User: The target is a response regulatory domain-containing protein from Thalassospira.

Target sequence: MPDKESLKRIYVVEDDIDIQFIIEMALVEIGGFDVVVFPDGQSLFNTLNDNQPDLILLDVMLPDDDGPTIIKKLKSNPSYAQIPVIFATARVRDKEVETYYALGAIGVLPKPYEIEDLCDQITDMFVNA

Starting minibinder sequence: MAFTEEQREELRRRAEKVARYLEEHWDGKGVSDPLEEVVDFFEDDFYFSEESDPEEDIALFFDRLDEEYGPYSDRALRVLEKAFSRIIEEVR

Expert: Every structure and binding outcome here is a computed prediction, and nothing is measured.

User: Would ordering the binder with V18→R and Y21→M give me a better one?

Expert: No, a far worse one is predicted. Binder V18 and Y21, in helix 1, together cover target D18, I19, I22, P112 and I115, and the variant has no reliable placement. A charge and a lost ring may both suit this largely nonpolar patch poorly.

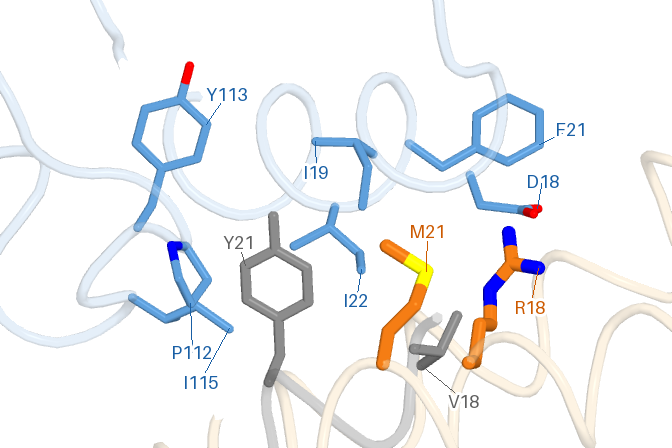
V18→R and Y21→M overlaid on the earlier pose, with old side chains gray, new ones orange and target residues, including I19, I22 and P112, blue. Here and below, any dashes link polar atoms that lie close in one sampled model; the text follows the consensus of the predictions, so the two can differ.

User: What consequence does E90→N have for binding?

Expert: Predicted binding becomes stronger, so this becomes the baseline. Binder position 90, in helix 3, lies against target F21 before and after. A neutral amide is probably easier than a carboxylate to shield from water beside that ring.

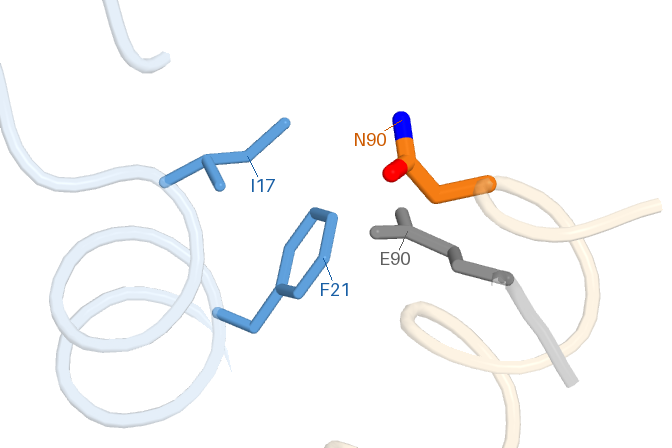
E90→N with target I17 and F21.

User: Could H25→N with A59→V give a tighter hold?

Expert: No, the modelled hold is far looser. Binder H25, in helix 1, touches target P112 and shares a backbone hydrogen bond with target I115, while binder A59, in helix 3, has no consistent target contact. No dependable complex emerges, and this round cannot separate the mutations.

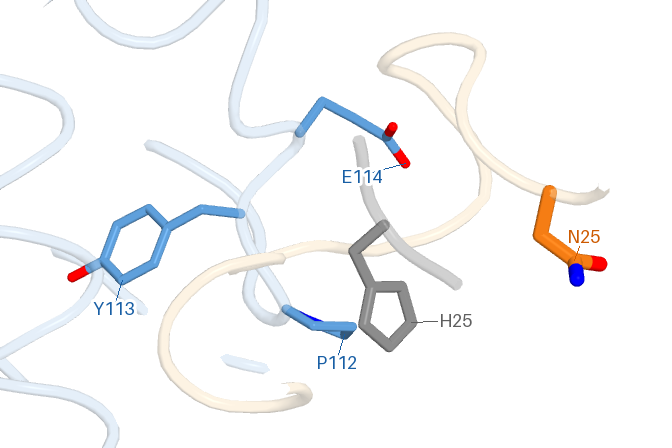
H25→N overlaid on the earlier pose, with target P112, Y113 and E114.

User: Evaluate R78→M with R86→N: better, worse or equivalent?

Expert: Far worse, by prediction. In helix 3, binder R78 forms a salt bridge with target E29, and binder R86 pairs with target E24 while resting on F21. Neutral replacements cannot keep those bridges, which may explain why no convincing complex appears.

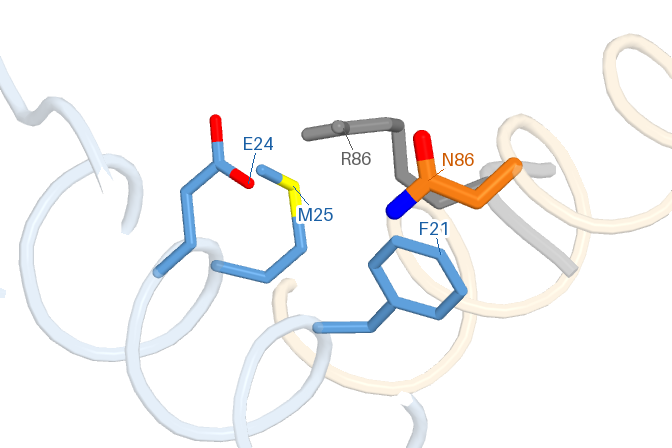
R86→N overlaid on the earlier pose, with target F21, E24 and M25.

User: Would V18→Y give me a better binder?

Expert: No, expect a much worse one. Binder V18 fits against target D18 and I22, whereas the tyrosine variant cannot be placed with confidence. Both tyrosine and the earlier arginine are much larger than valine, suggesting limited room.

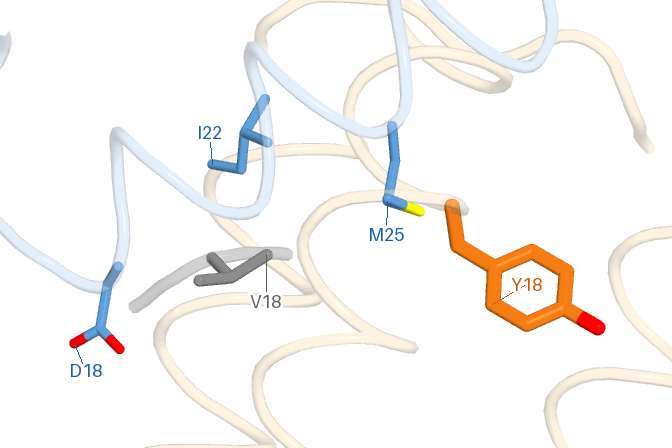
V18→Y overlaid on the earlier pose, with target D18, I22 and M25.

User: What does K82→Y do to binding?

Expert: Computed binding weakens. Binder K82, in helix 3, lies along target M25 and E29. Tyrosine keeps M25, leaves E29 and hydrogen-bonds to target E24. Binder L22 gains target I22, but binder K17 loses its salt bridge to target D18, and binder V79 loses target A26. The ring may disturb how the helices sit.

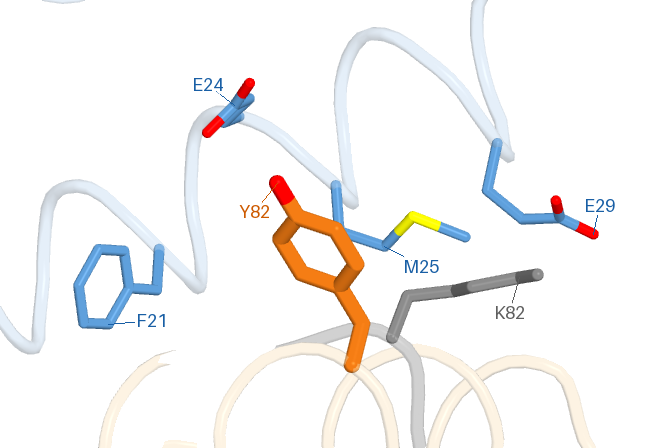
K82→Y with target E24, M25 and E29.

User: Could H25→N with K82→G tighten the hold?

Expert: Yes, a tighter hold is predicted, and both join the baseline. Binder N25 keeps histidine's contact with target P112 and backbone bond to I115. Binder G82 gives up target E29 and only grazes M25. These contacts do not explain the gain, and neither mutation can claim it alone. Asparagine being tolerated here does cast suspicion on A59→V in the earlier pair.

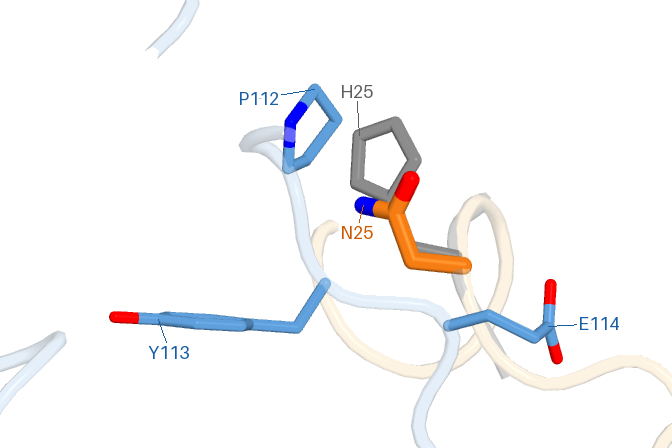
H25→N with target P112, Y113 and E114.

User: How does R75→I with R86→K compare with the baseline?

Expert: It is a far worse binder in the prediction. Binder position 75, in helix 3, trades a salt bridge with target E116 for contact with target I22, and binder position 86 no longer holds target F21 or E24. Binder K17 and R78 also lose packing against target D18 and E29, respectively. One nonpolar contact seems poor compensation.

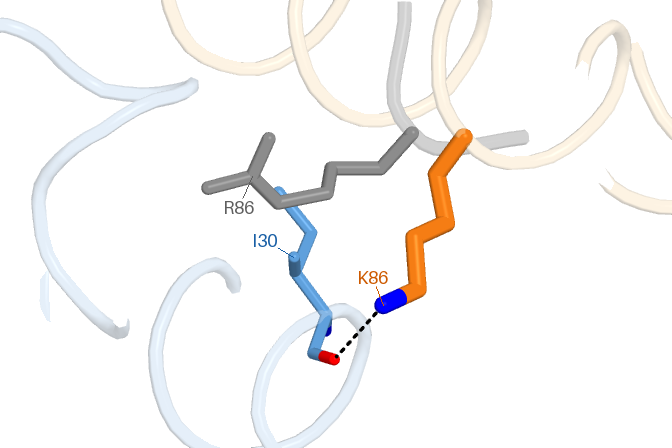
R86→K with target I30, the old binder overlaid on the new pose.

User: Would ordering R14→E with A83→G improve on what I have?

Expert: No, the predicted binder is far worse. Binder R14, in helix 1, forms a salt bridge with target D18, and binder A83, in helix 3, touches target F21. The variant finds no credible position. Glutamate could repel target D18, and glycine could loosen the helix.

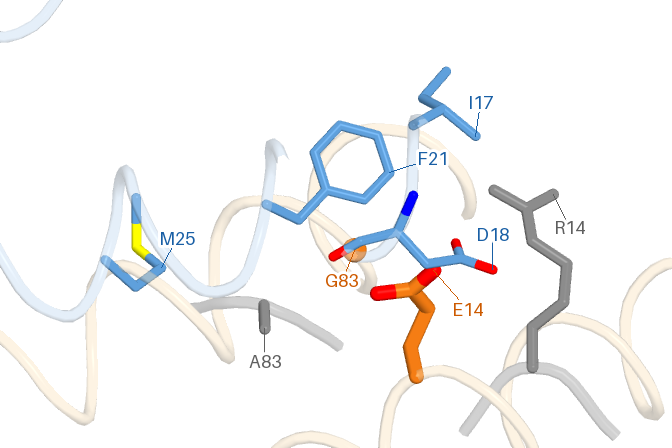
R14→E and A83→G overlaid on the earlier pose, with target D18 and F21.

User: What is the consequence of R14→L alone?

Expert: Modelled binding becomes far weaker. Leucine cannot reproduce the salt bridge from binder R14 to target D18, and the docking becomes uncertain. Since leucine adds no charge repulsion, losing the arginine appears damaging in itself.

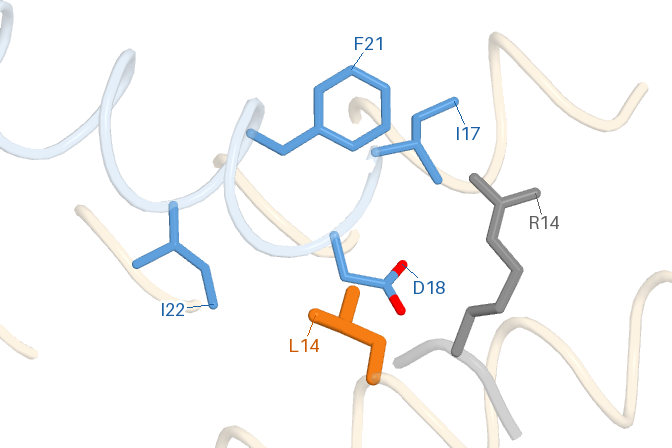
R14→L with target I17, D18, F21 and I22.

User: Could R86→K alone give a tighter hold?

Expert: No, the expected hold stays similar, and the baseline keeps arginine. Binder K86 preserves the contact with target F21 and the bridge to E24, and adds target M25. Either long, positive side chain seems adequate, which points to R75→I, alone or in combination, as the earlier pair's problem.

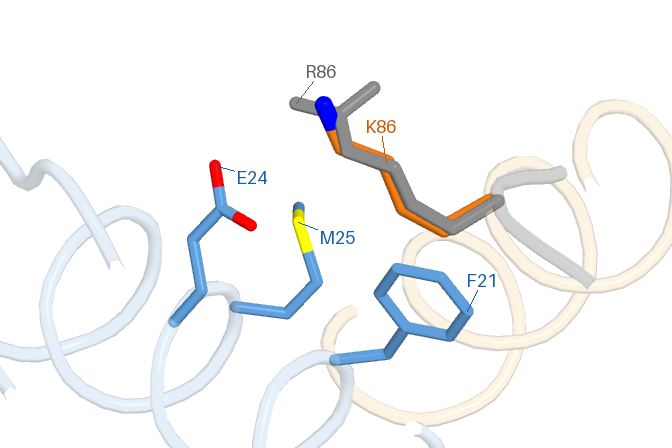
R86→K with target F21, E24 and M25.

User: Evaluate R78→K with R86→W.

Expert: A far worse binder is predicted. The binder's arginines pair with target E29 and E24, while the variant has no trustworthy bound structure. Tryptophan cannot form a salt bridge, and lysine has less reach than arginine, so either could contribute.

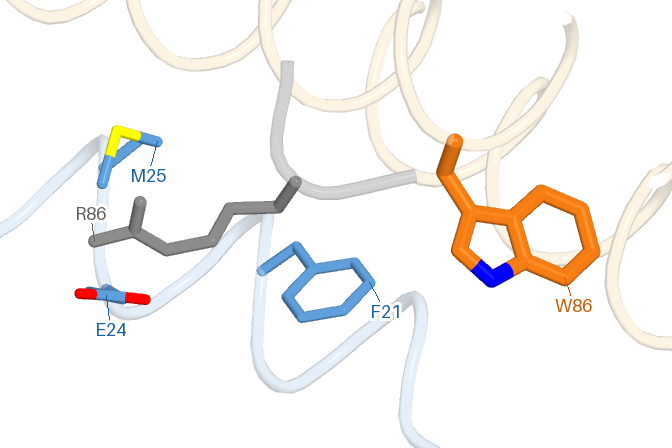
R86→W overlaid on the earlier pose, with target F21, E24 and M25.

User: Would Y21→P with W26→Y be a better binder to order?

Expert: No, it is computed to be far worse. Binder Y21 covers target I19, I22 and P112 and hydrogen-bonds to the Y113 backbone. Binder W26, in a loop, meets target I30 and I115 and hydrogen-bonds to E116. With both replaced, no clear binding mode remains. Proline may distort helix 1, and tyrosine may underfill tryptophan's site.

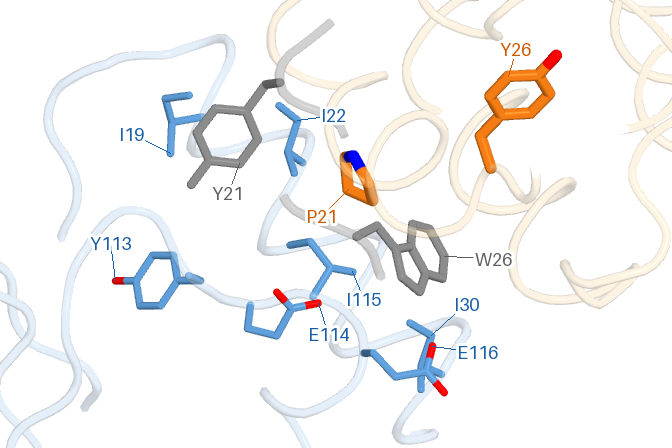
Y21→P and W26→Y overlaid on the earlier pose, with target I22, I30, I115 and E116.

User: How do N25→T and A83→P affect binding?

Expert: Predicted binding becomes much weaker. Binder N25 meets target P112 and I115, and binder A83 meets target F21, but the variant's placement is unreliable. Proline could disrupt helix 3, and beta-branched threonine may fit helix 1 poorly.

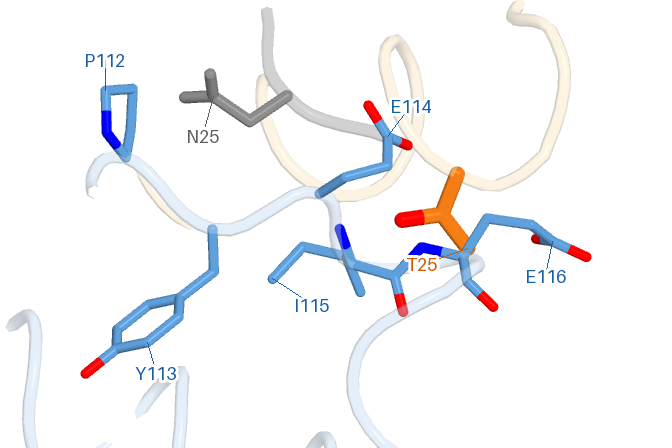
N25→T overlaid on the earlier pose, with target P112 through E116.

User: Could Y21→V with A83→L strengthen the grip?

Expert: No, the modelled grip is far looser. Binder V21 retains only target I22 from tyrosine's contacts, while binder L83 reaches beyond target F21 to D18 and I22. The binder shifts, its K17 loses the bridge to target D18, and its E24 approaches the like-charged target E114. Removing bulk on one helix while adding it on another plausibly tilts the interface.

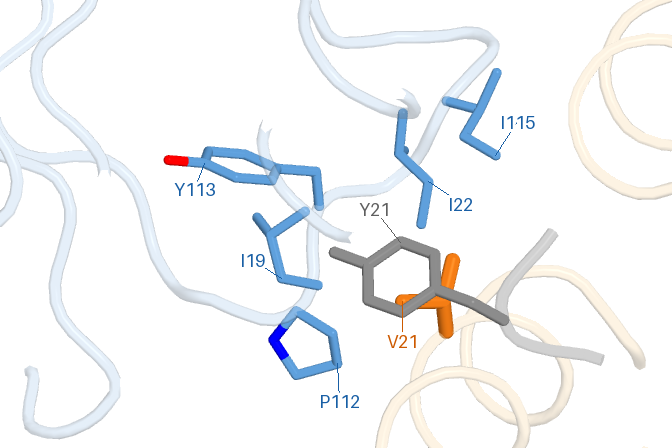
Y21→V with target I19, I22, P112 and Y113.

User: Is R14→F with R86→A better, worse or equivalent?

Expert: Far worse, as predicted from its structure. The mutations remove the binder's partners for target D18 and E24, and no well-defined complex results. This fits the apparent need for positive charge opposite those acids.

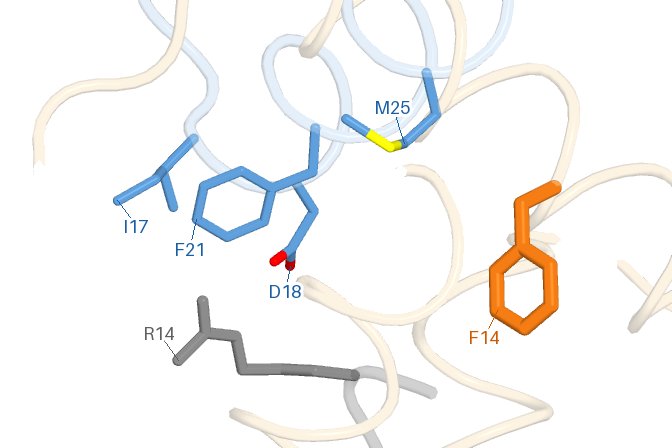
R14→F overlaid on the earlier pose, with target I17, D18 and F21.

User: Would ordering V18→Y with W26→K get me a better binder?

Expert: No, a far worse one is expected. Binder V18 sits against target D18 and I22, and binder W26 against target I30, I115 and E116. The variant does not dock convincingly. V18→Y alone does similar harm on an earlier baseline, so the lysine's effect is unclear.

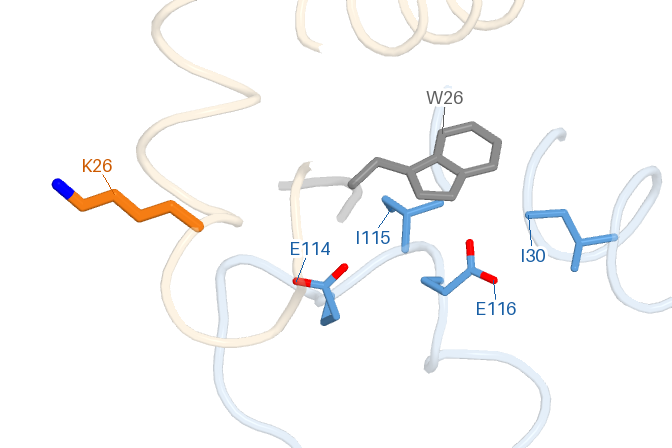
W26→K overlaid on the earlier pose, with target I30, I115 and E116.

User: What consequence does K29→P with R86→K have?

Expert: Computed binding becomes stronger, and both enter the baseline. Binder K29, in a loop, has no lasting target contact, whereas proline rests on target E116. Binder K86 keeps target F21 and E24 and adds M25, although binder L22 and A83 lose target I115 and F21, respectively. Since R86→K alone changes little, the gain probably depends on proline, which may stiffen the loop.

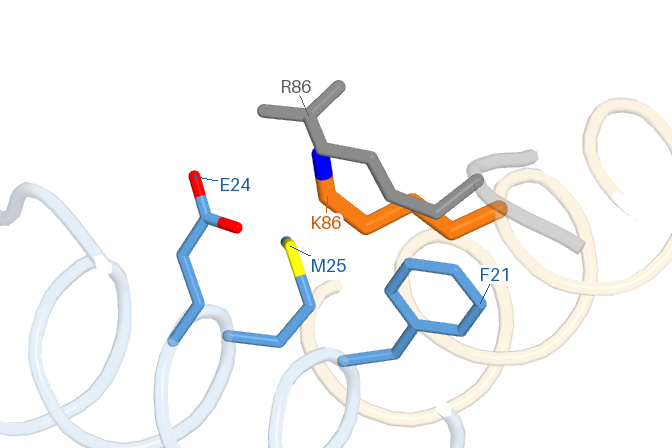
R86→K with target F21, E24 and M25.

User: Could D27→S with D57→A give a tighter hold?

Expert: No, the predicted hold is looser, so the baseline stays. Binder D27, in a loop, only brushes target E116, while serine hydrogen-bonds to target E114. Binder G28 gains a backbone bond to target E116, and binder Y21 and L22 gain target I115. However, binder W26 loses its hydrogen bond to target E116, and binder V79 loses target E29. Binder position 57, in helix 3, makes no regular target contact either way. The cause is unresolved, but added hydrogen bonds do not guarantee improvement.

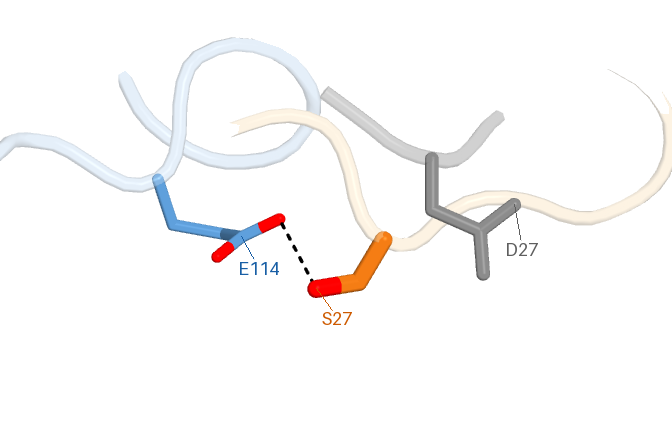
D27→S with target E114.

User: Which design is best overall?

Expert: The one carrying H25→N, K29→P, K82→G, R86→K and E90→N. It is predicted to bind far better than the start, with a confidently modelled interface.

Its sequence: MAFTEEQREELRRRAEKVARYLEENWDGPGVSDPLEEVVDFFEDDFYFSEESDPEEDIALFFDRLDEEYGPYSDRALRVLEGAFSKIIENVR

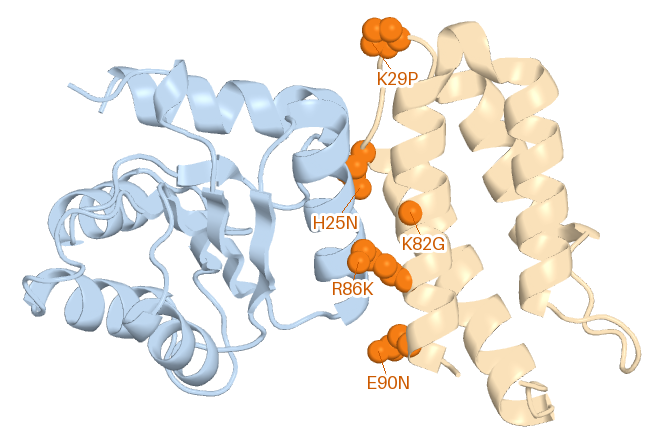
The whole final complex, with the target pale blue, the binder pale orange and side chains that differ from the start as orange spheres.

User: What does this target want from a binder?

Expert: The predictions favor nonpolar packing over target I19, F21, I22, M25, I30, P112 and I115, bordered by positive side chains. On the binder, that means compact V18, aromatic Y21 and W26, and aliphatic L22, V79 and I87. Around them, binder R14, R75, R78 and K86 pair with target D18, E116, E29 and E24, respectively, and arginine also serves at 86. Single mutations support the choices at binder positions 14 and 18 most directly, while those at 21, 26, 75 and 78 rest on paired changes.

They also favor neutral asparagine over glutamate at binder position 90, proline at 29, and the combination of N25 and G82, which preserves the backbone bond to target I115. They disfavor removing the binder's salt-bridging charges or putting bulky rings at 18 or 82. Less certainly, because these changes come only in pairs, they argue against proline within the contacting helices and against replacing binder A59 or A83.